Student: I want to learn what makes a nanobody better against one particular target, a nucleotidyltransferase from Bacteroidota. Here are the sequences I'm starting from.
Target: MELVERNRDQLIELCVNHKVGQLYIFGSALTNQFNESSDMDFLVQFGRIDLLEYFDNYMDFKEQLETLFGRSVDLIENQAIKNPIFRRVIDREKQLIYERKSA
Starting nanobody: QVQLQESGGGLVQAGGSLRLSCAGSGRLDDNFMVAWFRQAPGKEREFVSSIRFKYDATVYRDSVKGRFTIARDNAANAVYLQMNSLKPEDTAVYYCAAGDLKTHEKYWGQGTQVTVSS

The predicted pose of the binder on its target:
């Protein structure tokens, strides 16, 4: 969480530029065991996005998160979670770190 | 490096079906996302469908949802697009694209023509 807070302003800009509706963090980044070799795990719900841009938008957002945090990122789309046990665990663990403001 | 080759295009009457295939010459492992795009003459290229291999997650444009199905054929190192209930407005050159989500490299195929006659 300290790594997220140190990079908050840039993270917000990335989320705005990539049409993110909500972004959550989960996994080891929320624990005492997080270290310099740990991956970061994010759950993303994109807002309305031009489908022409979807493929490039997803790939660029993941790449830019990796650049921002200096480590591998696993970026999971909300609809990709099909296992109900995994869904329940993530929904209990996850922490909201960005939410798009309504106009 | 990955080279993509589309196949399965052709001429079909409205209401018919076609199955497009996107085969990779290099390995398409679980780090890949594969998408189909199409471009009709005089129009911009548009997204049709995608599949992210790691989660088997699929996305479709609204106008094809329920008619088209994207799926991975891991044994064939390929992705296919099953197109049912085809309409004249589906007429376009269909392109396959792959993105390696680990290296961020992108690859495009050459396209295959789909023509739907009324």
């Amino acid at each position: 969480m300290e790594l997220v807070e140190r990079n908050r302003d840039q993270l917000i800009e990335l989320c705005v530029n990539h049409k993110v509706g909500q972004l959550y963090i989960f996994g080891s980044a929320l624990t005492n065991q997080f270290n310099e070799s740990s991956d970061m795990d994010f759950l993303v719900q994109f807002g309305r996005i031009d489908l022409l841009e979807y493929f490039d938008n997803y790939m660029d957002f993941k790449e830019q998160l990796e650049t921002l945090f200096g480590r591998s990122v696993d970026l999971i789309e909300n609809q990709a979670i099909k296992n109900p046990i995994f869904r329940r665990v993530i929904d209990r663990e996850k922490q909201l770190i960005y939410e798009r403001k309504s106009a | 490096q990955v080279q993509l080759q589309e196949s399965g295009g052709g001429l079909v009457q409205a209401g018919g079906s076609l199955r497009l295939s996107c085969a990779g010459s290099g390995r398409l492992d679980d780090n890949f996302m594969v998408a189909w795009f199409r471009q009709a003459p005089g129009k911009e290229r548009e997204f049709v469908s995608s599949i992210r291999f790691k989660y088997d997650a699929t996305v479709y444009r609204d106008s094809v949802k329920g008619r088209f199905t994207i799926a991975r054929d891991n044994a064939a190192n390929a992705v296919y697009l099953q197109m049912n209930s085809l309409k004249p407005e589906d007429t376009a050159v269909y392109y396959c694209a792959a993105g390696d989500l680990k290296t961020h490299e992108k690859y495009w195929g050459q396209g295959t023509q789909v023509t739907v006659s009324s």
How does this design sit?

Tutor: It is modelled against one helical stretch of the target, roughly Leu51 to Glu66, and the neighbouring strand from Asp74 to Glu77. Binder residues Met33 and Ala35 in CDR1, Phe37 in the framework and Ala97 in CDR3 all meet the target's Phe55, while framework Phe47 covers Leu51 and Tyr54. CDR2 faces the strand: Arg52 and Lys54 both form salt bridges with Asp74, and Tyr55 lies against Ile76 and Ala80. CDR3 runs along the helix, where Leu101 nestles among Tyr58, Met59 and Lys62, His104 hydrogen-bonds to Glu66, and Lys106 pairs with Asp56. Numbers simply count along each chain. Every structure and outcome we discuss comes from a prediction model's scoring of the interface; none has been tested by experiment.

Student: Let's begin with R52T and L101Y together. Can you tell me whether they improve or worsen predicted binding to the target?

Tutor: They worsen it, by a large predicted margin, so the starting design remains the running best. Arg52 in CDR2 holds Tyr58, Asp74 and the backbone of Leu75; Leu101 in CDR3 fills a greasy spot by Tyr58 and Met59. The model finds no placement it trusts for the variant. Threonine is shorter than arginine and uncharged, which may cost the Asp74 salt bridge, but the pair can't be split into shares of blame.

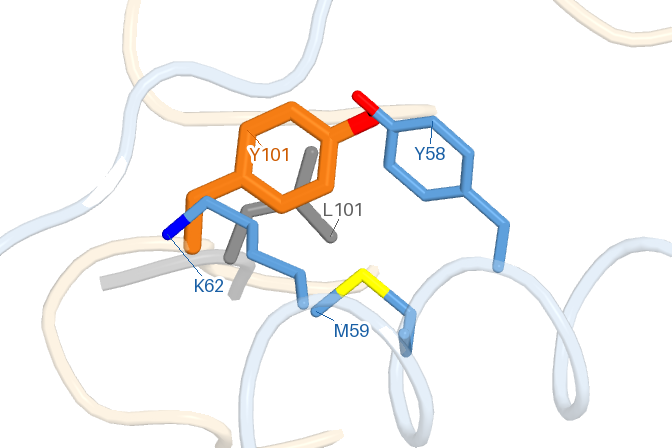
Close-up of L101Y near target residues Tyr58, Met59 and Lys62, with the old side chain gray, the new one orange and the target blue. In every panel, a dashed line is a polar contact in that particular model; some don't hold up in repeat predictions, and the text doesn't count them.

Student: Next, S50K with A57I, both in CDR2. Do they leave the predicted binding affinity intact?

Tutor: No, predicted affinity drops a long way, and the running best is unchanged. Ser50 lies at the edge of contact with the target's Tyr54, and Ala57 rests on Ala80. With both replaced, the pose becomes unreliable. Each substitution puts a larger side chain where a small one sat, so crowding is a possible reason, though the variant doesn't show which change matters.

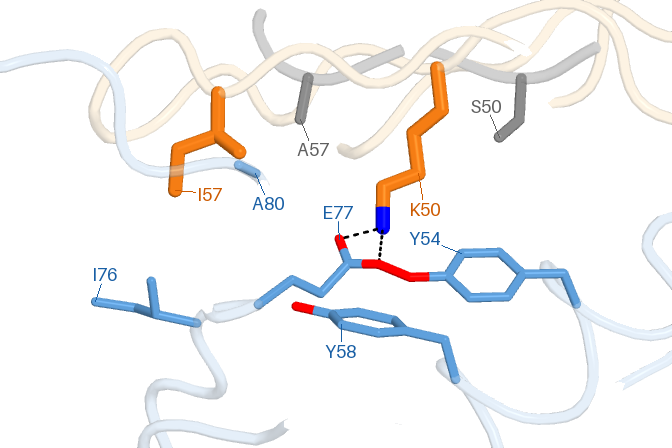
Close-up of S50K and A57I near target residues Tyr54, Tyr58, Ile76, Glu77 and Ala80.

Student: True or false: with A97S and G99S in CDR3, the binder is no longer predicted to bind as well as the running best.

Tutor: True, it is predicted to bind far less well, so the starting design still leads. Ala97 touches Phe55, and Gly99 comes only marginally close to Phe55 and Met59. Serine brings polarity to a greasy surface, which may hurt, but these small changes don't obviously account for such a large drop. The model gives no dependable contacts for the new serines.

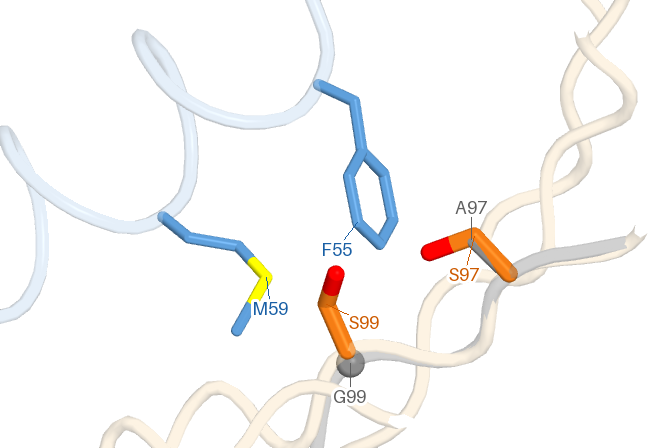
Close-up of A97S and G99S near target residues Phe55 and Met59, with the variant laid onto the earlier design's pose.

Student: What about D100E and L101D, also in CDR3? Do they improve or worsen predicted binding?

Tutor: They worsen it plainly, and the running best stays put. Asp100 has only a glancing contact with Met59, and glutamate keeps its negative charge. Leu101 does more: it packs on Tyr58, Met59 and Lys62, and its backbone hydrogen-bonds to Lys62. Aspartate would swap that greasy side chain for a negative charge near an acidic helix, a likely handicap. Still, the two changes came together, and the predicted pose isn't reliable.

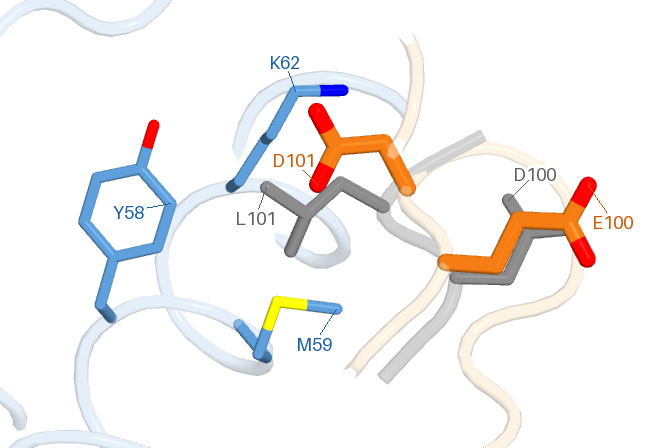
Close-up of D100E and L101D near target residues Tyr58, Met59 and Lys62.

Student: Then S50P in CDR2 with L101F in CDR3. Is the predicted affinity left intact?

Tutor: No, it falls sharply in the prediction, and the starting design is kept. Phenylalanine is as greasy as leucine, so lost hydrophobicity can't be the explanation at 101. Its larger, flat ring may fit poorly among Tyr58, Met59 and Lys62, or the rigid proline may disturb CDR2 beside Tyr54. Without a trustworthy pose, the two possibilities stay open.

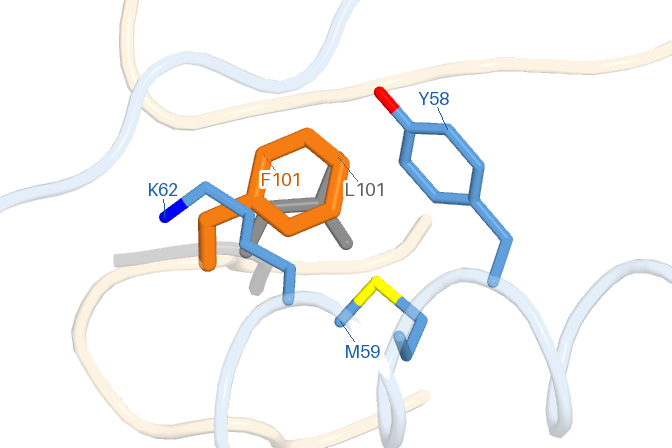
Close-up of L101F near target residues Tyr58, Met59 and Lys62.

Student: Now a single substitution, R52I. True or false: the binder is no longer predicted to bind as well as the running best.

Tutor: False; it is predicted to bind far better, and R52I becomes the running best. Arg52 gives up its hydrogen bonds and its salt bridge with Asp74, yet Ile52 still packs on Tyr58. The binder's Lys54 can still answer Asp74's charge. A greasy side chain probably suits Tyr58's ring better than a charged one that must shed water. Nearby, Met33 now also reaches Tyr54, and Phe37 reaches Leu52.

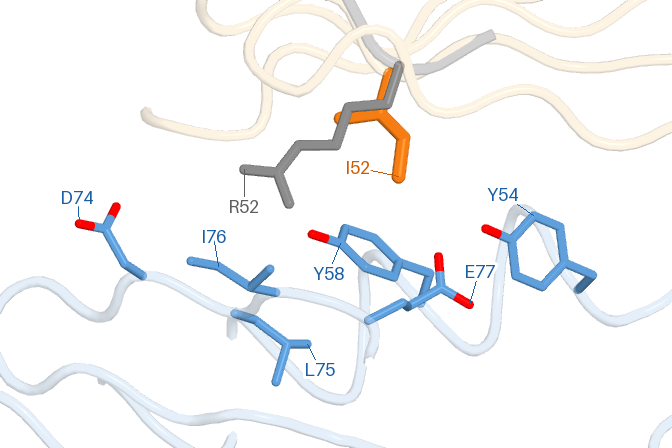
Close-up of R52I near target residues Tyr54, Tyr58, Asp74, Leu75, Ile76 and Glu77.

Student: On top of that, D100M in CDR3. Does it improve or worsen predicted binding?

Tutor: It worsens it by a large predicted margin, so the R52I design is retained. Met100 makes the same marginal contact with Met59 that Asp100 made. Elsewhere, Tyr55 gains contact with Asp74 and Thr58 gains a hydrogen bond to Lys82, while Phe37 loses Leu52. Those shifts don't explain so big a fall.

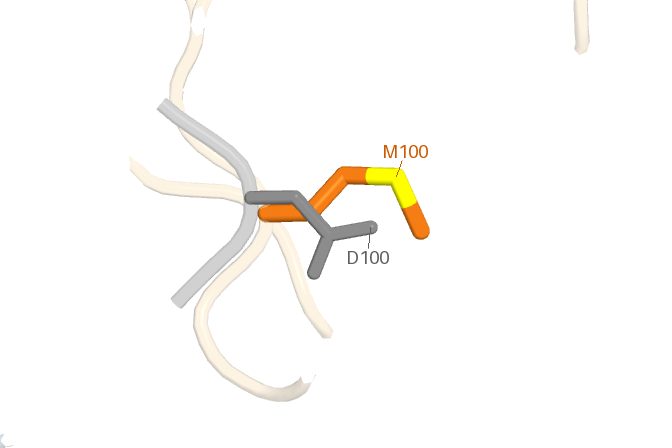
Close-up of D100M, where no target residue is close enough to be drawn.

Student: Consider A35K in CDR1 with I52T in CDR2. Is predicted affinity intact?

Tutor: No, predicted affinity drops heavily, and the running best keeps Ala35 and Ile52. Ala35 sits against Phe55, and Ile52 against Tyr58. The pair places a charged lysine at the first spot and a smaller, more polar threonine at the second, so both probably weaken greasy contacts. The model can't place this variant with confidence, and neither change is tested alone.

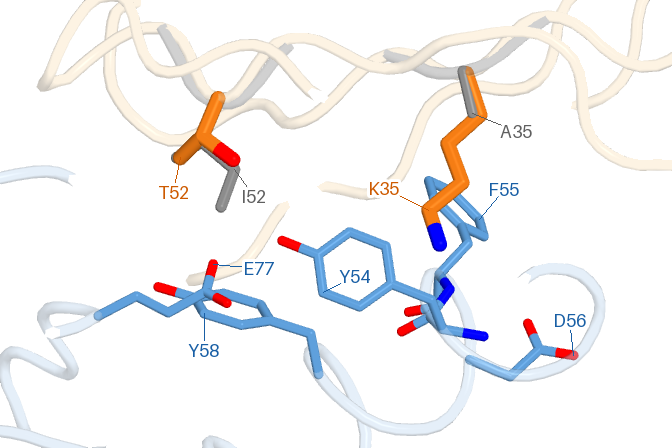
Close-up of A35K and I52T near target residues Tyr54, Phe55, Asp56, Tyr58 and Glu77, with the variant laid onto the earlier design's pose.

Student: Two more in CDR2: Y55W and V59L. True or false: the binder is no longer predicted to bind as well as the running best.

Tutor: False; it is predicted to bind better, and both substitutions are carried forward. Tyr55 packs on Leu75 and Ile76. Trp55 packs on Asp74 and Ile76, and its side chain hydrogen-bonds to the backbone of Leu75. Leu59 covers Tyr54, as Val59 did. Tryptophan's broad aromatic surface plus its polar group may suit the strand, but this variant alone can't divide the credit.

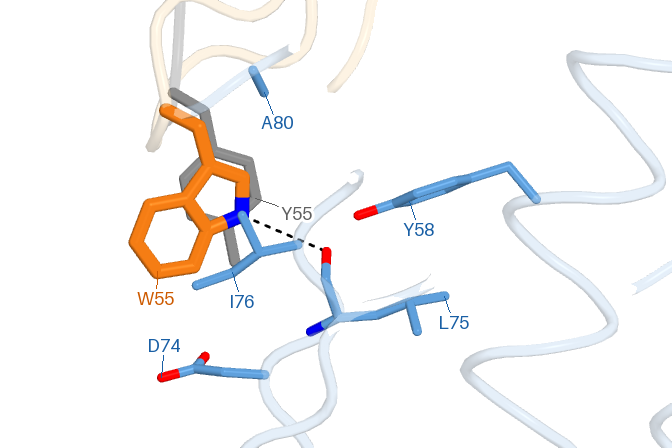
Close-up of Y55W near target residues Tyr58, Asp74, Leu75, Ile76 and Ala80.

Student: How about M33W in CDR1 with L101D in CDR3? Do they improve or worsen predicted binding?

Tutor: They worsen it greatly in the prediction, and the running best doesn't change. Met33 packs on Phe55, Tyr58 and Met59, right beside Leu101's patch. Tryptophan is bulkier and more rigid than methionine, while aspartate again brings negative charge in place of grease. Either could do harm, and the pose is too uncertain to choose between them.

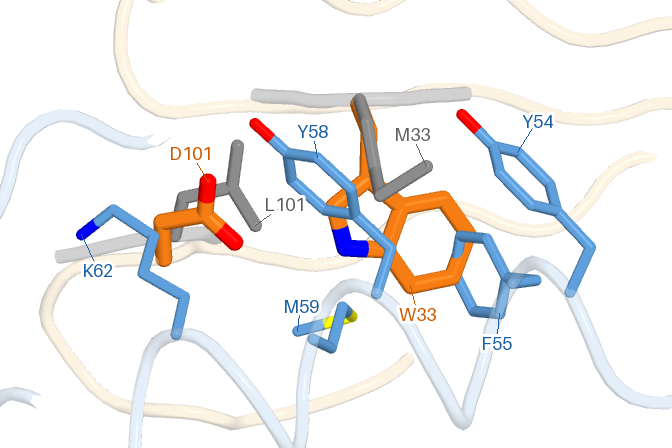
Close-up of M33W and L101D near target residues Tyr54, Phe55, Tyr58, Met59 and Lys62, with the variant laid onto the earlier design's pose.

Student: S50G in CDR2 and G99Q in CDR3, then. Do they leave predicted affinity intact?

Tutor: No, a large drop is predicted, and Ser50 and Gly99 stay. Both residues lie at the fringe of the interface, Ser50 by Tyr54 and Gly99 by Phe55 and Met59. Glutamine adds a long polar side chain where there was none, which may crowd CDR3. That is only a guess, because the variant lacks a dependable pose and S50G came along with it.

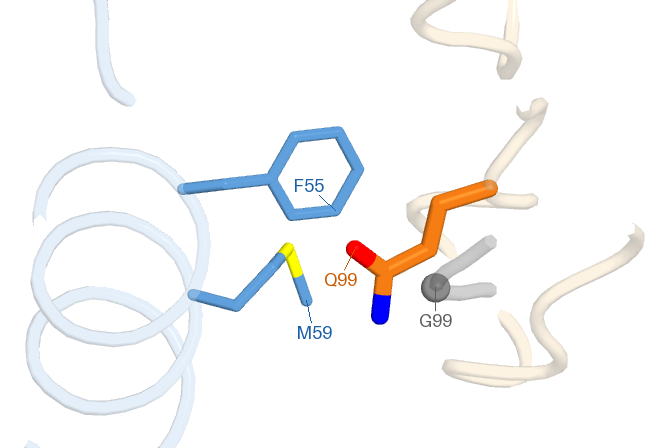
Close-up of G99Q near target residues Phe55 and Met59.

Student: Now A57K in CDR2 with A97R in CDR3. True or false: the binder is no longer predicted to bind as well as the running best.

Tutor: False; it is predicted to bind better, and the pair joins the running best. Ala57 only touched Ala80; Lys57 keeps that contact, forms a salt bridge with Glu77 and hydrogen-bonds to Tyr54. Ala97 only touched Phe55; Arg97 still does, and adds a salt bridge with Asp56. Positive charge meeting the target's acidic residues is the likely reason, with the credit shared. Around them, Leu59 gains Leu51 while Phe47 loses Tyr54.

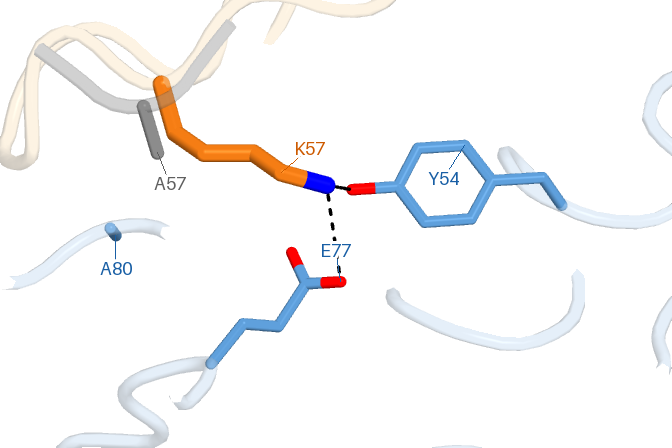
Close-up of A57K near target residues Tyr54, Glu77 and Ala80.

Student: Next, R97L and G99Y in CDR3. Do they improve or worsen predicted binding?

Tutor: They worsen it by a wide predicted margin, so Arg97 and Gly99 remain. Leucine can't form Arg97's salt bridge with Asp56, which probably counts against it. Tyrosine also puts a large ring where glycine has no side chain. The model offers no reliable pose, so the damage can't be apportioned.

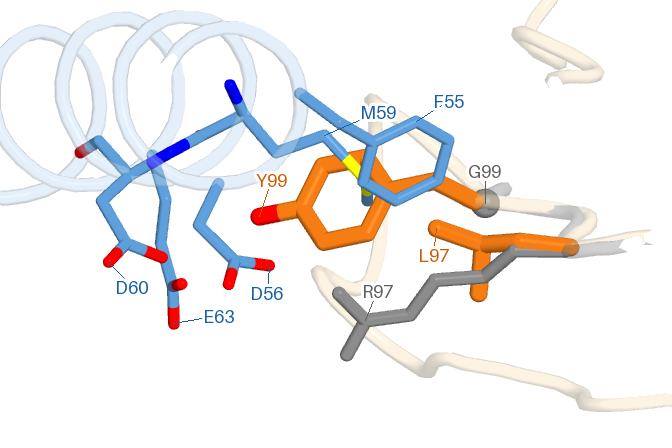
Close-up of R97L and G99Y near target residues Phe55, Asp56, Met59, Asp60 and Glu63, with the variant laid onto the earlier design's pose.

Student: And A98I with K106Y, also in CDR3? Is predicted affinity intact?

Tutor: No, it drops plainly in the prediction, and the running best stands. Ile98 grazes Phe55 just as Ala98 did. Lys106 packs on Phe55 and Met59 and forms salt bridges with Asp56 and Asp60; Tyr106 keeps the packing but loses both salt bridges. That missing positive charge is the likelier reason, although A98I isn't ruled out.

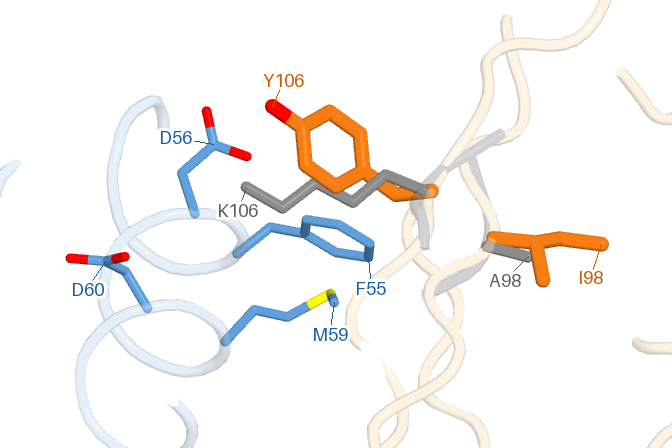
Close-up of A98I and K106Y near target residues Phe55, Asp56, Met59 and Asp60.

Student: L59V in CDR2 with A98G in CDR3. True or false: the binder is no longer predicted to bind as well as the running best.

Tutor: False; it is predicted to bind about as well. With no clear gain, the running best keeps Leu59 and Ala98. Val59 holds Tyr54 but loses Leu51, and Gly98 still skims Phe55. Met33 trades Met59 for Tyr54, and Lys57 loses its packing on Glu77. Valine is greasy like leucine, which may be why little changes.

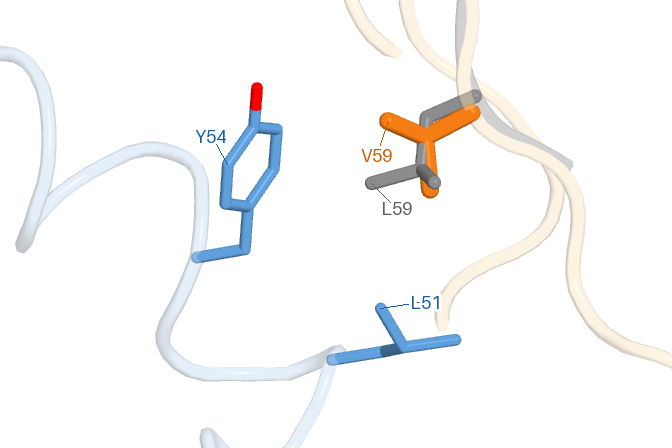
Close-up of L59V near target residues Leu51 and Tyr54.

Student: Then W55I, alone in CDR2. Does it improve or worsen predicted binding?

Tutor: It worsens it plainly, so Trp55 stays. Trp55 packs on Asp74, Leu75 and Ile76 and hydrogen-bonds to the backbone of Leu75. Ile55 touches only Ile76 and Ala80. Isoleucine is greasy but has no polar group to make that hydrogen bond and no aromatic ring, a reasonable explanation for the loss.

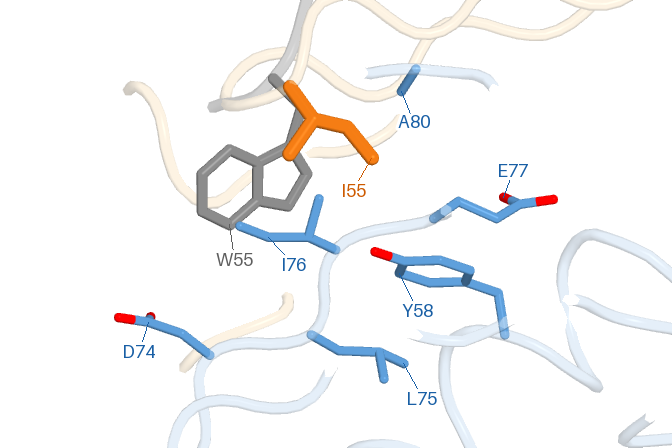
Close-up of W55I near target residues Tyr58, Asp74, Leu75, Ile76, Glu77 and Ala80.

Student: So which design ends up on top?

Tutor: The one carrying R52I, Y55W, V59L, A57K and A97R, predicted to be far better than the start, with an interface the model places confidently.
Final design: QVQLQESGGGLVQAGGSLRLSCAGSGRLDDNFMVAWFRQAPGKEREFVSSIIFKWDKTLYRDSVKGRFTIARDNAANAVYLQMNSLKPEDTAVYYCRAGDLKTHEKYWGQGTQVTVSS

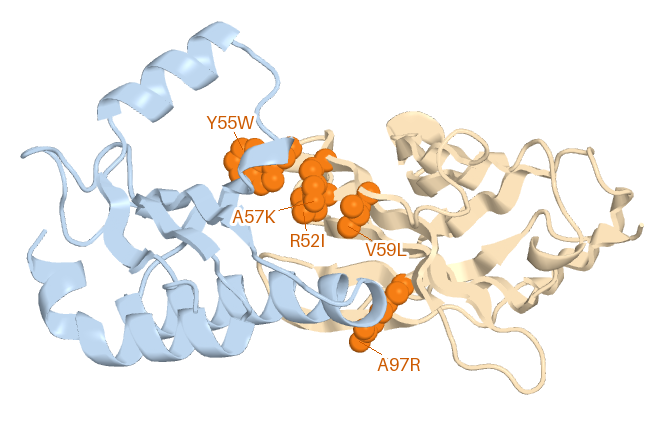
The whole final complex, target pale blue and binder pale orange, with the side chains that differ from the start as orange spheres.

Student: What, then, does this target want from a binder?

Tutor: The predictions favor a greasy core ringed by positive charge. At 52, facing Tyr58, they favor isoleucine; replacing arginine with it is the clearest single gain, and threonine appears only in losing pairs. At 55, tryptophan suits the strand, and its advantage over isoleucine is shown in isolation. At 59, leucine or valine seems to serve against Tyr54.

For charge, Lys57 facing Glu77 and Arg97 facing Asp56 arrive together in a better design, so their separate worth is unknown. Lys106, between Asp56 and Asp60, looks worth keeping, and Lys54 holds its salt bridge with Asp74 in the final design.

Leu101 is best left alone: tyrosine, phenylalanine and aspartate all accompany losses there, though always with a partner. The same caution covers Ser50 and Gly99, where every replacement tried belongs to a losing pair. Met33 and Ala35 also look better unchanged, on thinner evidence. At 100, avoid methionine, which is predicted to do serious harm by itself even though the contacts don't say why. Above all, the predictions advise against putting negative charge on the acidic helix or polar groups into the greasy core without a partner on the target.